# Nanobody mutations at the helical face of a Bacteroidota response regulator

A helical surface that mixes leucines with charged residues poses a two-part problem: a binder must shield nonpolar side chains from water without burying charges that have no partner. The surface here belongs to a response regulator transcription factor from Bacteroidota, and the binder is a nanobody. Every structure and binding effect below, however plausible, is a prediction and has not been measured.

Target sequence: MAELQFSLTERERDILLLIRLGKSNKEIAADLDVSVNTVKTHMRNLFTKLKVNNRTQASHMAEYLVEK

Starting nanobody: QVQLVETGGGLVQAGGSLRLSCAASGRSISDFTMAWFRQAPGTEREFVALIFISGRTVYADSVKGRFVISRDNDKNMAYLQMNSLKSEDTAIYYCGALQVFPNPRIGKPVIETYWGQGTQVTVSS

The predicted pose of the binder on its target:
């Protein structure tokens, strides 16, 4: 498997998946057992790495599916 | 590159239990978040549970306290233990393997997702 061109942390990868599932920041915080502010910090770093401005754009980038 | 096969579905009385298994081949599941989704007739596929690579689990509200997702990376298996089943749990259950990795061509992340063919769970009242 090729290494990521930019490194998403494990937490950033988890958050991207939860965003794809339609989870709110509060739900993500509860699921990951962290504060909402911690989620927002991770999301800011994630959005910077993805070069997007909001969660809708991030979710769009996360919509790739490999057909079974 | 990852094939997923679900087993363990069937007909069960309300209040009963079933354990679904998801056997993976082609690649190790150690690099994937494993998940279960379900789809009842006339509805869209809905999230049930996931287990991250770290082992942390997330559940849909409708199944919390009744379902338990687990993984066994050495056996390349994921499981869904379903307890206190209700008629509204009737659905086809799909196993999924999810991974974030870069797309080498564009340098952006891709969520790679593989799905199994599904296993029917029918809960009679």
């Amino acid at each position: 498997m090729a290494e990521l061109q930019f490194s998403l942390t494990e937490r950033e990868r988890d958050i991207l998946l939860l965003i794809r599932l339609g989870k709110s920041n509060k739900e993500i915080a509860a699921d990951l057992d962290v504060s909402v502010n911690t989620v927002k910090t991770h999301m800011r770093n994630l959005f910077t790495k993805l070069k997007v401005n909001n969660r809708t754009q991030a979710s769009h980038m996360a919509e790739y599916l490999v057909e079974k | 590159q990852v094939q997923l096969v679900e087993t363990g579905g069937g007909l069960v009385q309300a209040g009963g239990s079933l354990r679904l298994s998801c056997a993976a081949s082609g690649r190790s599941i150690s690099d994937f978040t494993m998940a279960w989704f379900r789809q009842a007739p006339g509805t869209e596929r809905e999230f049930v549970a996931l287990i991250f690579i770290s082992g942390r689990t997330v559940y849909a509200d409708s199944v919390k306290g009744r379902f338990v997702i687990s993984r066994d990376n050495d056996k390349n298996m994921a499981y869904l233990q379903m307890n206190s089943l209700k008629s509204e749990d009737t659905a086809i259950y799909y196993c999924g393997a999810l991974q974030v990795f870069p797309n080498p061509r564009i340098g952006k992340p891709v969520i790679e997702t593989y799905w199994g063919q599904g296993t029917q769970v029918t809960v009679s009242s």

Numbering runs sequentially along each chain and follows no antibody scheme. At the start, the nanobody's CDR2 loop covers target Asp14, Leu18, Asp31 and Leu32, while framework Phe37 and Phe47 meet target Leu21. The long CDR3 loop reaches across target Leu17 to both ends of the target chain. Each trial mutates the current lead, initially the starting nanobody, and is compared with it.

## CDR3 and the target's N-terminus

Trial 1 makes I106W and E112Q in CDR3, and predicted binding is stronger. Ile106 has no stable partner, whereas the broad ring of Trp106 lies against target Met1 and Leu4. Position 112 loses its charge and holds no steady contact in either form. The pose shifts, adding hydrogen bonds from binder Pro102 and Asn103 to the backbone of target Leu8 and Phe6, respectively. Better coverage of the N-terminus may explain the gain, and both mutations enter the current lead.

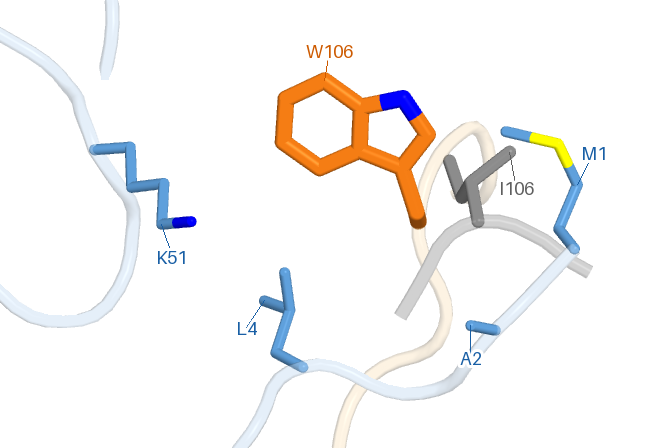
I106W beside target Met1, Ala2, Leu4 and Lys51, with the old side chain in gray, the new one in orange and target residues in blue. The close-ups each come from a single predicted structure, whose polar contacts are dashed; the text follows the consensus of the predictions, so the two can differ.

## CDR2 and CDR3 around the leucine patch

Trial 2 pairs F52H in CDR2 with V100T in CDR3. Predicted binding is much weaker. Phe52 ordinarily covers target Asp14, Leu18 and Leu32, and Val100 rests against target Arg13. Both replacements are more polar, which may weaken these contacts, but the model cannot place the variant reliably.

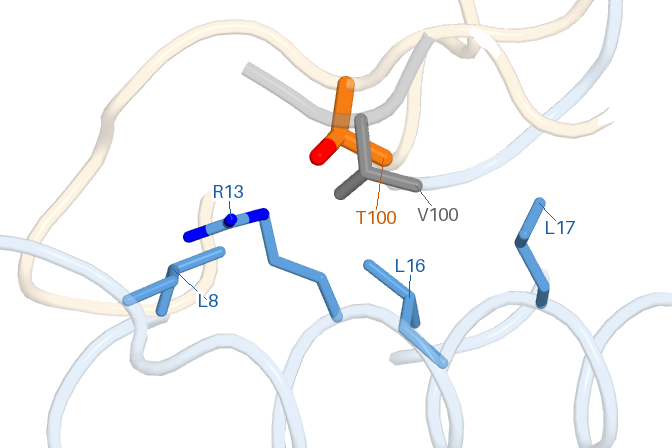
V100T near target Leu8, Arg13, Leu16 and Leu17, with the variant superimposed on the earlier pose.

With R56M in CDR2 and N103V in CDR3, trial 3 is less likely to bind, by the model. Met56 preserves the contact with target Leu32, although binder Phe52 loses it. Valine has no side-chain amide to replace the hydrogen bond from Asn103 to the backbone of target Phe6, a plausible cost.

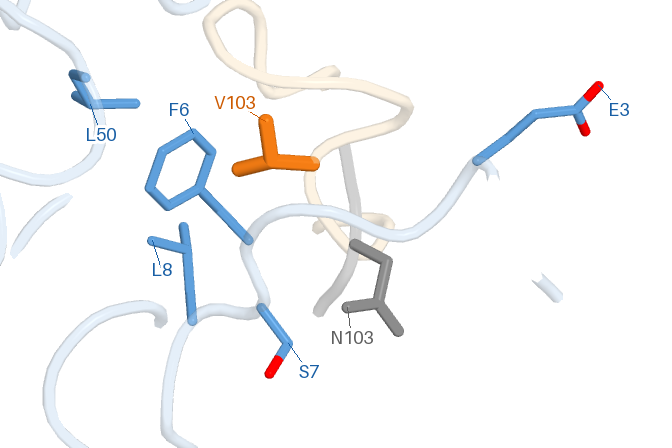
N103V near target Glu3, Phe6, Ser7, Leu8 and Leu50.

Trial 4 combines N103D, W106L, P109V and Q112E in CDR3, giving weaker predicted binding. Asp103 and Leu106 give up their predecessors' N-terminal contacts, and Glu112 sits near the like charge of target Glu67. In the shifted pose, Val109 gains contact with target Leu16 and backbone hydrogen bonds to target Met61 and Glu63, apparently too little to compensate.

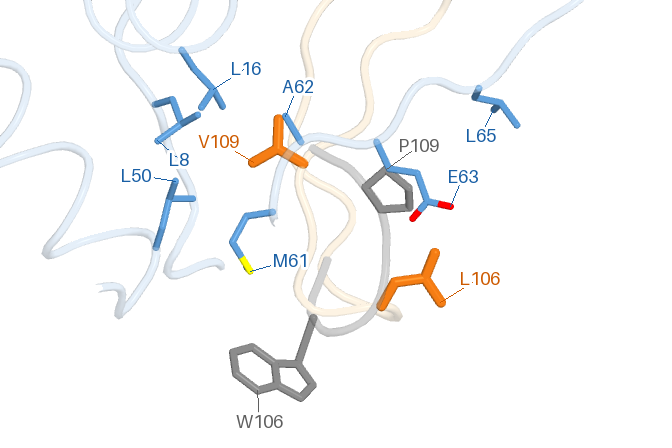
P109V and W106L, with target Leu8, Leu16, Leu50, Met61, Ala62, Glu63 and Leu65.

Trial 5 places F52G and V58L in CDR2, and the variant is far less likely to bind, by the model. Glycine removes the ring covering target Leu18 and Leu32, while leucine enlarges a side chain already against target Leu18 and Asp31. No dependable pose emerges, so lost nonpolar coverage is only a likely explanation.

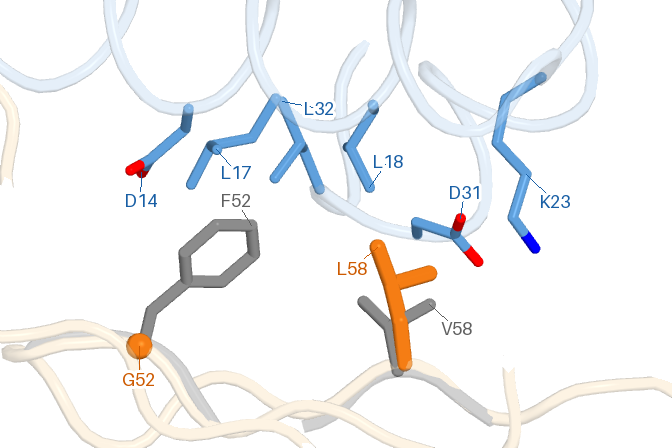
V58L and F52G superimposed on the earlier pose, near target Asp14, Leu17, Leu18, Lys23, Asp31 and Leu32.

F52N and V100W follow in trial 6, where predicted binding is much weaker. Asn52 only grazes target Glu10 and Asp14 and leaves the leucines that Phe52 covers. Trp100 extends beyond target Arg13 to Leu8 and Leu16, but the pose moves and binder Pro102 loses its backbone bond to target Leu8. A larger contact at one position evidently need not offset losses at others.

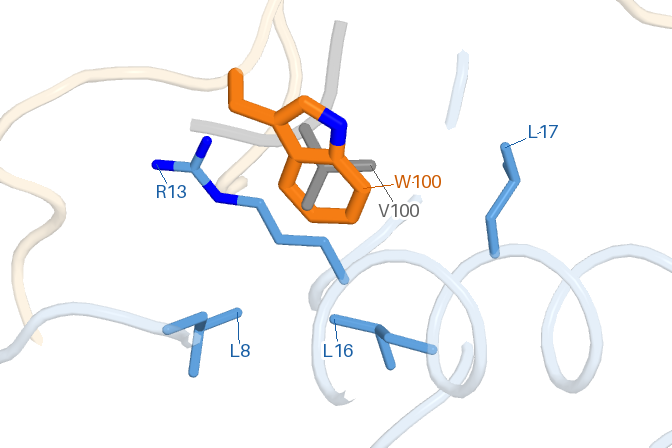
V100W among target Leu8, Arg13, Leu16 and Leu17.

Trial 7 introduces R56T and V58F in CDR2 with F101I and P104M in CDR3. By the model, it is much less likely to bind. In the current lead, Pro104 lies against target Leu4, Phe6 and Leu8, with a backbone bond to Leu4, and Phe101 brushes target Leu8 and Arg13. Losing proline's rigidity or crowding target Leu18 with Phe58 could matter, but the pose is too uncertain to tell.

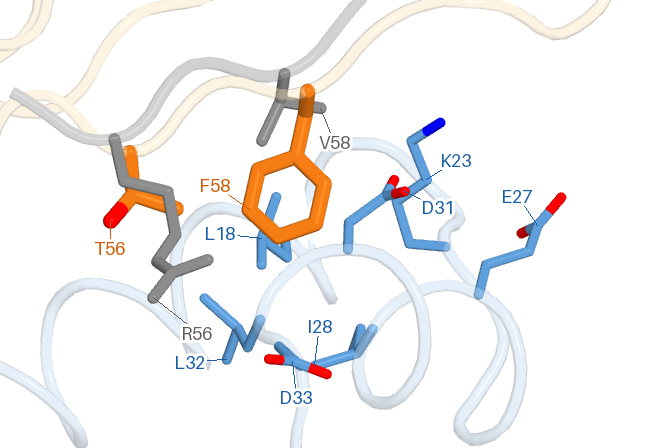
V58F and R56T near target Leu18, Lys23, Glu27, Ile28, Asp31, Leu32 and Asp33.

## The charged rim

Trial 8 couples R56V in CDR2 with T113D at the end of CDR3, and predicted binding is stronger. Thr113 has no steady partner, but the carboxylate of Asp113 forms a salt bridge with target Arg20. The shorter Val56 leaves target Leu32 and only skims Asp31. Binder Trp106 and Pro109 also gain contacts with target Ala2 and Tyr64, respectively. The salt bridge is the likeliest benefit, though it is not tested alone. Both mutations join the current lead.

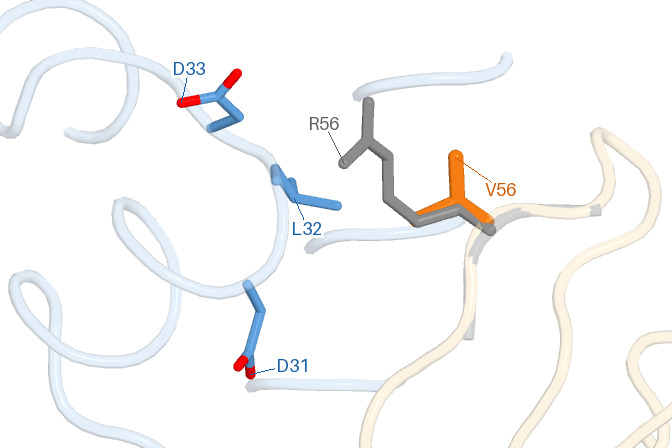
R56V beside target Asp31, Leu32 and Asp33.

## The middle of CDR3

In trial 9, the CDR3 mutations P102I and V110I leave predicted binding much weaker. Ile102 touches target Phe6 and Leu8 but lacks the backbone bond that Pro102 makes to Leu8. Ile110 only brushes target Leu65, whereas Val110 sits against target Leu16 and Met61. The pose shifts and binder Pro104 loses nonpolar contacts, suggesting that loop shape counts for more here than added hydrocarbon.

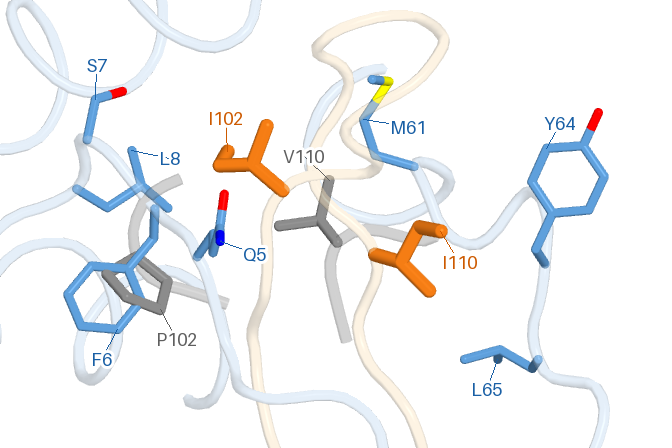
P102I and V110I, with the old binder superimposed on the new pose, near target Gln5, Phe6, Ser7, Leu8, Met61, Tyr64 and Leu65.

Trial 10 carries F52L in CDR2 with L98S, P104R and R105S in CDR3, and is far less likely to bind, by the model. Leu52 keeps target Asp14 but loses Leu17 and Leu18, and the small, polar Ser98 hardly reaches target Leu17. Arg104 and Ser105 lose their hold on the target's N-terminus, and binder Trp106 loses contacts there too. Coverage thus falls in two regions at once.

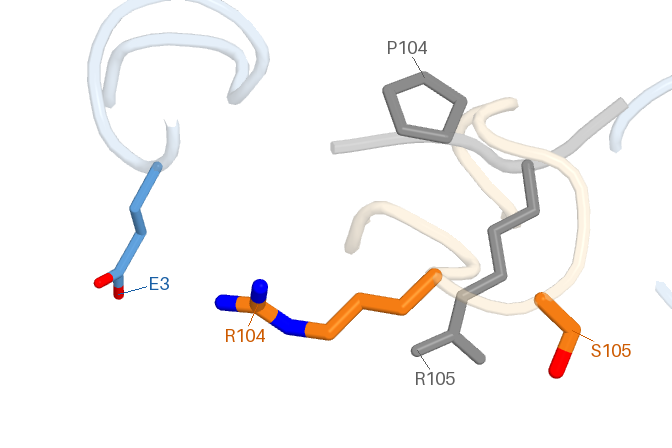
P104R and R105S near target Glu3, with the old binder superimposed on the new pose.

Trial 11 changes CDR3 with F101L, R105S, G107I and I111M. Predicted binding is weaker. Leu101 loses the light contact of Phe101 with target Leu8 and Arg13, Ser105 leaves target Glu3, and Ile107 only grazes target Met61. Met111 retains most partners of Ile111 but trades target Leu16 for Leu65. These small changes point to no single cause.

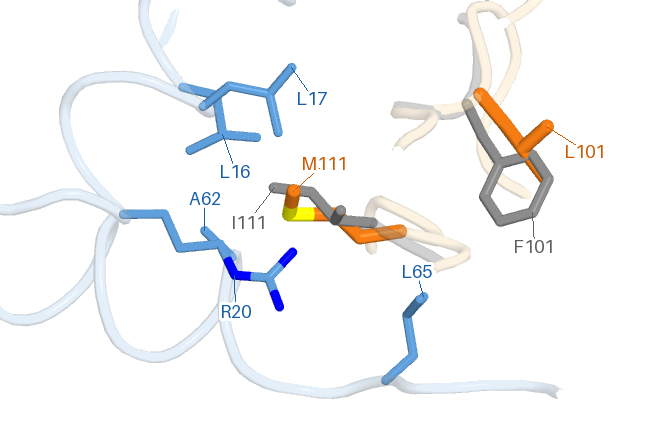
I111M and F101L, with target Leu16, Leu17, Arg20, Ala62 and Leu65.

## The surface around target Leu17 and the C-terminal helix

Y59E in CDR2 and L98R in CDR3 make up trial 12, for which predicted binding is much weaker. Tyr59 has only marginal contact with target Lys23, while Leu98 rests on target Leu17. Arginine would bring positive charge to that nonpolar spot, close to target Arg20. This is a plausible penalty, but no reliable pose confirms it.

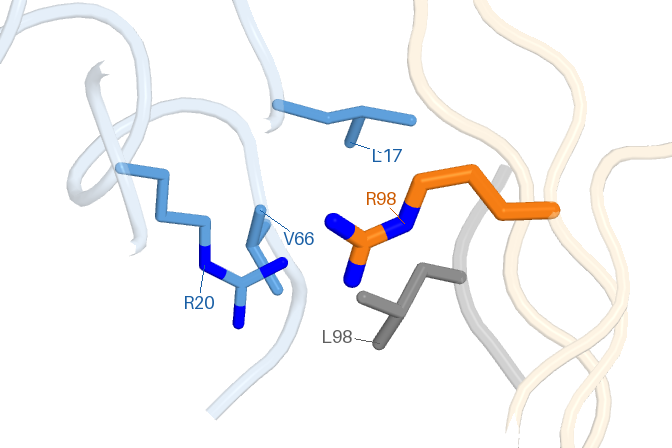
L98R near target Leu17, Arg20 and Val66.

Trial 13 combines L50I and S54N in CDR2 with P104E and I111L in CDR3. The model rates it far less likely to bind and leaves its placement unresolved. Leu50 and Ser54 touch the target only lightly. Larger risks may lie in replacing Pro104 with a charge beside target Leu4 and Leu8, or in altering the branching of Ile111 against target Leu16, Leu17, Arg20 and Ala62.

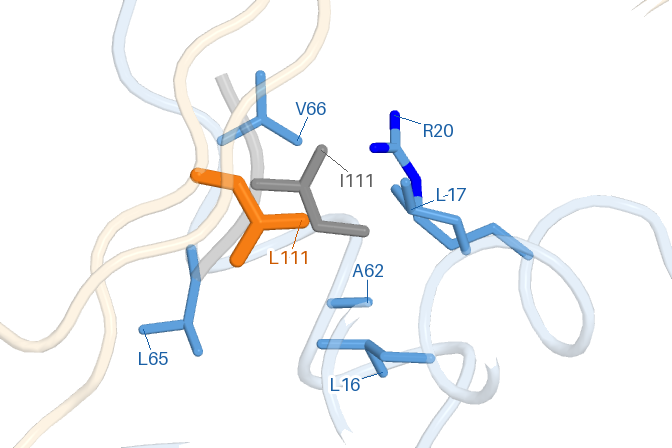
I111L among target Leu16, Leu17, Arg20, Ala62, Leu65 and Val66.

Trial 14 makes L50A in CDR2 and P109F in CDR3, and predicted binding is far weaker. Alanine shortens a side chain that skims target Leu18 and Leu21. Phenylalanine replaces a compact, rigid proline against target Tyr64 and Leu65, and may crowd them or reshape the loop. The uncertain pose cannot separate these possibilities.

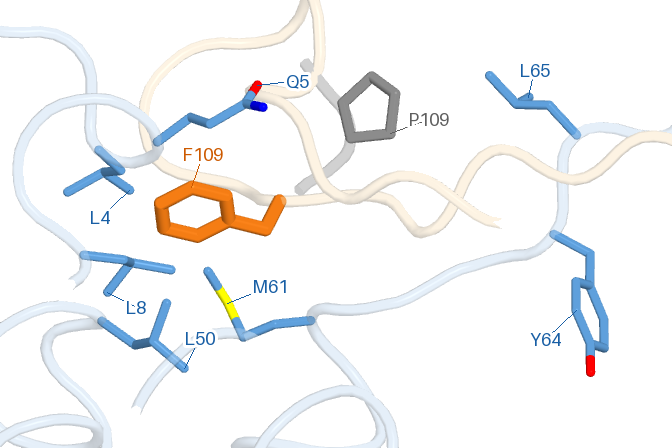
P109F near target Leu4, Gln5, Leu8, Leu50, Met61, Tyr64 and Leu65.

With V56R in CDR2 and L98M, V100H and K108R in CDR3, trial 15 is more likely to bind, by the model. The restored Arg56 meets target Leu32, as does binder Phe52, and Met98 keeps target Leu17 covered. Lys108 only brushes target Tyr64, but Arg108 lies against it and hydrogen-bonds to its backbone.

His100 gives up the contacts of Val100 with target Arg13 and Leu17. In the shifted pose, binder Gln99 touches Leu17 and bonds to the Arg13 backbone, while binder Pro102 loses its bond to target Leu8. The new hydrogen bonds may outweigh the losses, and all four mutations pass into the current lead.

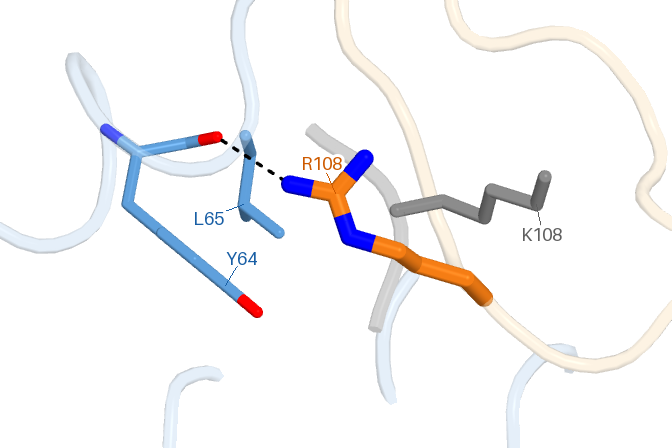
K108R beside target Tyr64 and Leu65.

## Side chains flanking the central patch

Trial 16 applies F52V in CDR2 and R108W in CDR3. Predicted binding is much weaker, with no trustworthy pose. Valine is probably too short to span target Asp14, Leu18 and Leu32 as Phe52 does, and tryptophan may be unable to reproduce the reach of Arg108 to the backbone of target Tyr64.

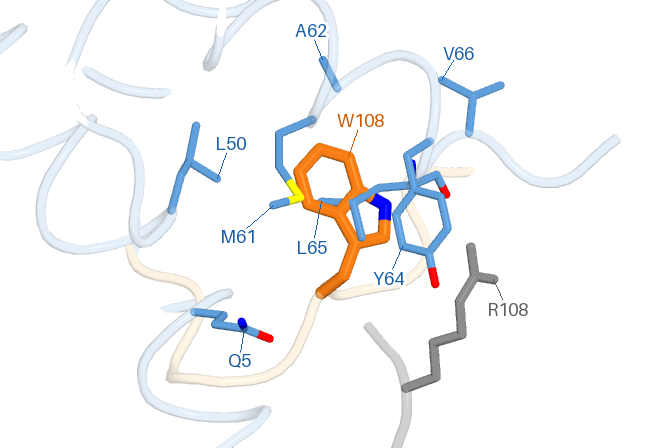
R108W superimposed on the earlier pose, near target Gln5, Leu50, Met61, Ala62, Tyr64, Leu65 and Val66.

Trial 17 pairs R56L in CDR2 with F101Y in CDR3 and is much less likely to bind, by the model. Leu56 maintains contact with target Leu32. Phe101 nestles against target Phe6, Leu8 and Arg13, whereas Tyr101 has no stable partner, and binder Arg108 no longer lies against target Tyr64. The added hydroxyl may be poorly accommodated in this largely nonpolar site.

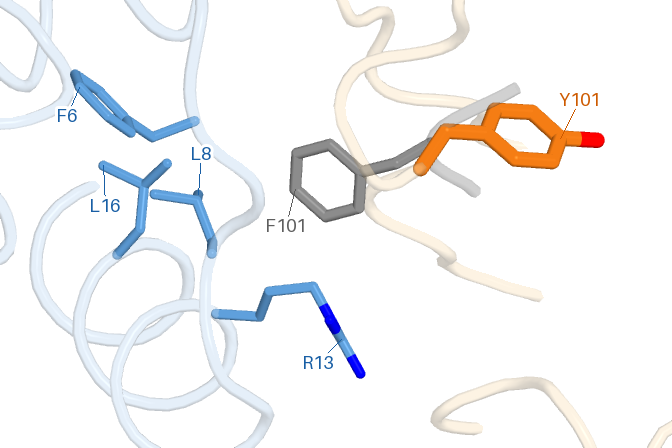
F101Y near target Phe6, Leu8, Arg13 and Leu16.

## The assembled interface

The best design overall comes from trial 15. It differs from the start by L98M, V100H, I106W, K108R, E112Q and T113D, with position 56 back to arginine. Its predicted binding is much stronger than that of the starting nanobody, and its interface is modelled with confidence.

Final nanobody: QVQLVETGGGLVQAGGSLRLSCAASGRSISDFTMAWFRQAPGTEREFVALIFISGRTVYADSVKGRFVISRDNDKNMAYLQMNSLKSEDTAIYYCGAMQHFPNPRWGRPVIQDYWGQGTQVTVSS

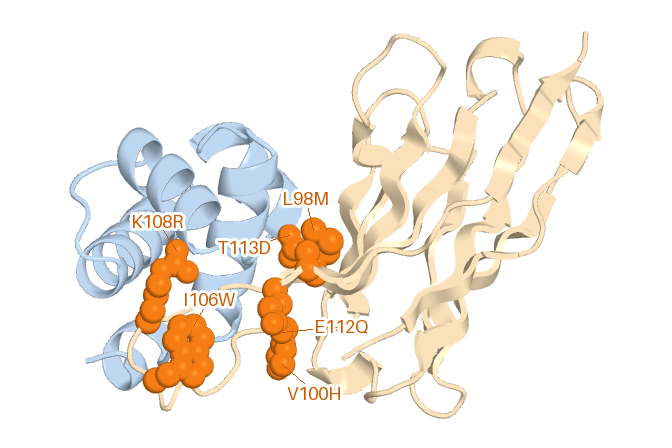
The whole final complex, with the target in pale blue, the binder in pale orange and side chains that differ from the start as orange spheres.

## What the target favors

Because every trial combines mutations, preferences at single positions remain inferences. The predictions favor nonpolar coverage of the target's leucines: binder Phe52 over Leu18 and Leu32, leucine or methionine at position 98 alongside Thr33 over Leu17, and framework Phe37 and Phe47 over Leu21. Binder Phe101 suits target Phe6 and Leu8, and binder Ile111 fits against target Ala62, Leu65 and Val66. Binder Trp106 arrives with an early gain but is not among the final steady contacts.

Around this core, the predictions favor polar groups with specific partners. Binder Asp113 and Gln99 engage target Arg20, binder Gln112 hydrogen-bonds to target Glu67, and binder Arg108 reaches the backbone of target Tyr64.

They disfavor replacing binder Phe52, since every variant lacking it has much weaker predicted binding. They also argue against serine or arginine at position 98, substitutes for Phe101 or Ile111, negative charge near target Glu67, and removal of the prolines at 102, 104 and 109, which probably help shape CDR3.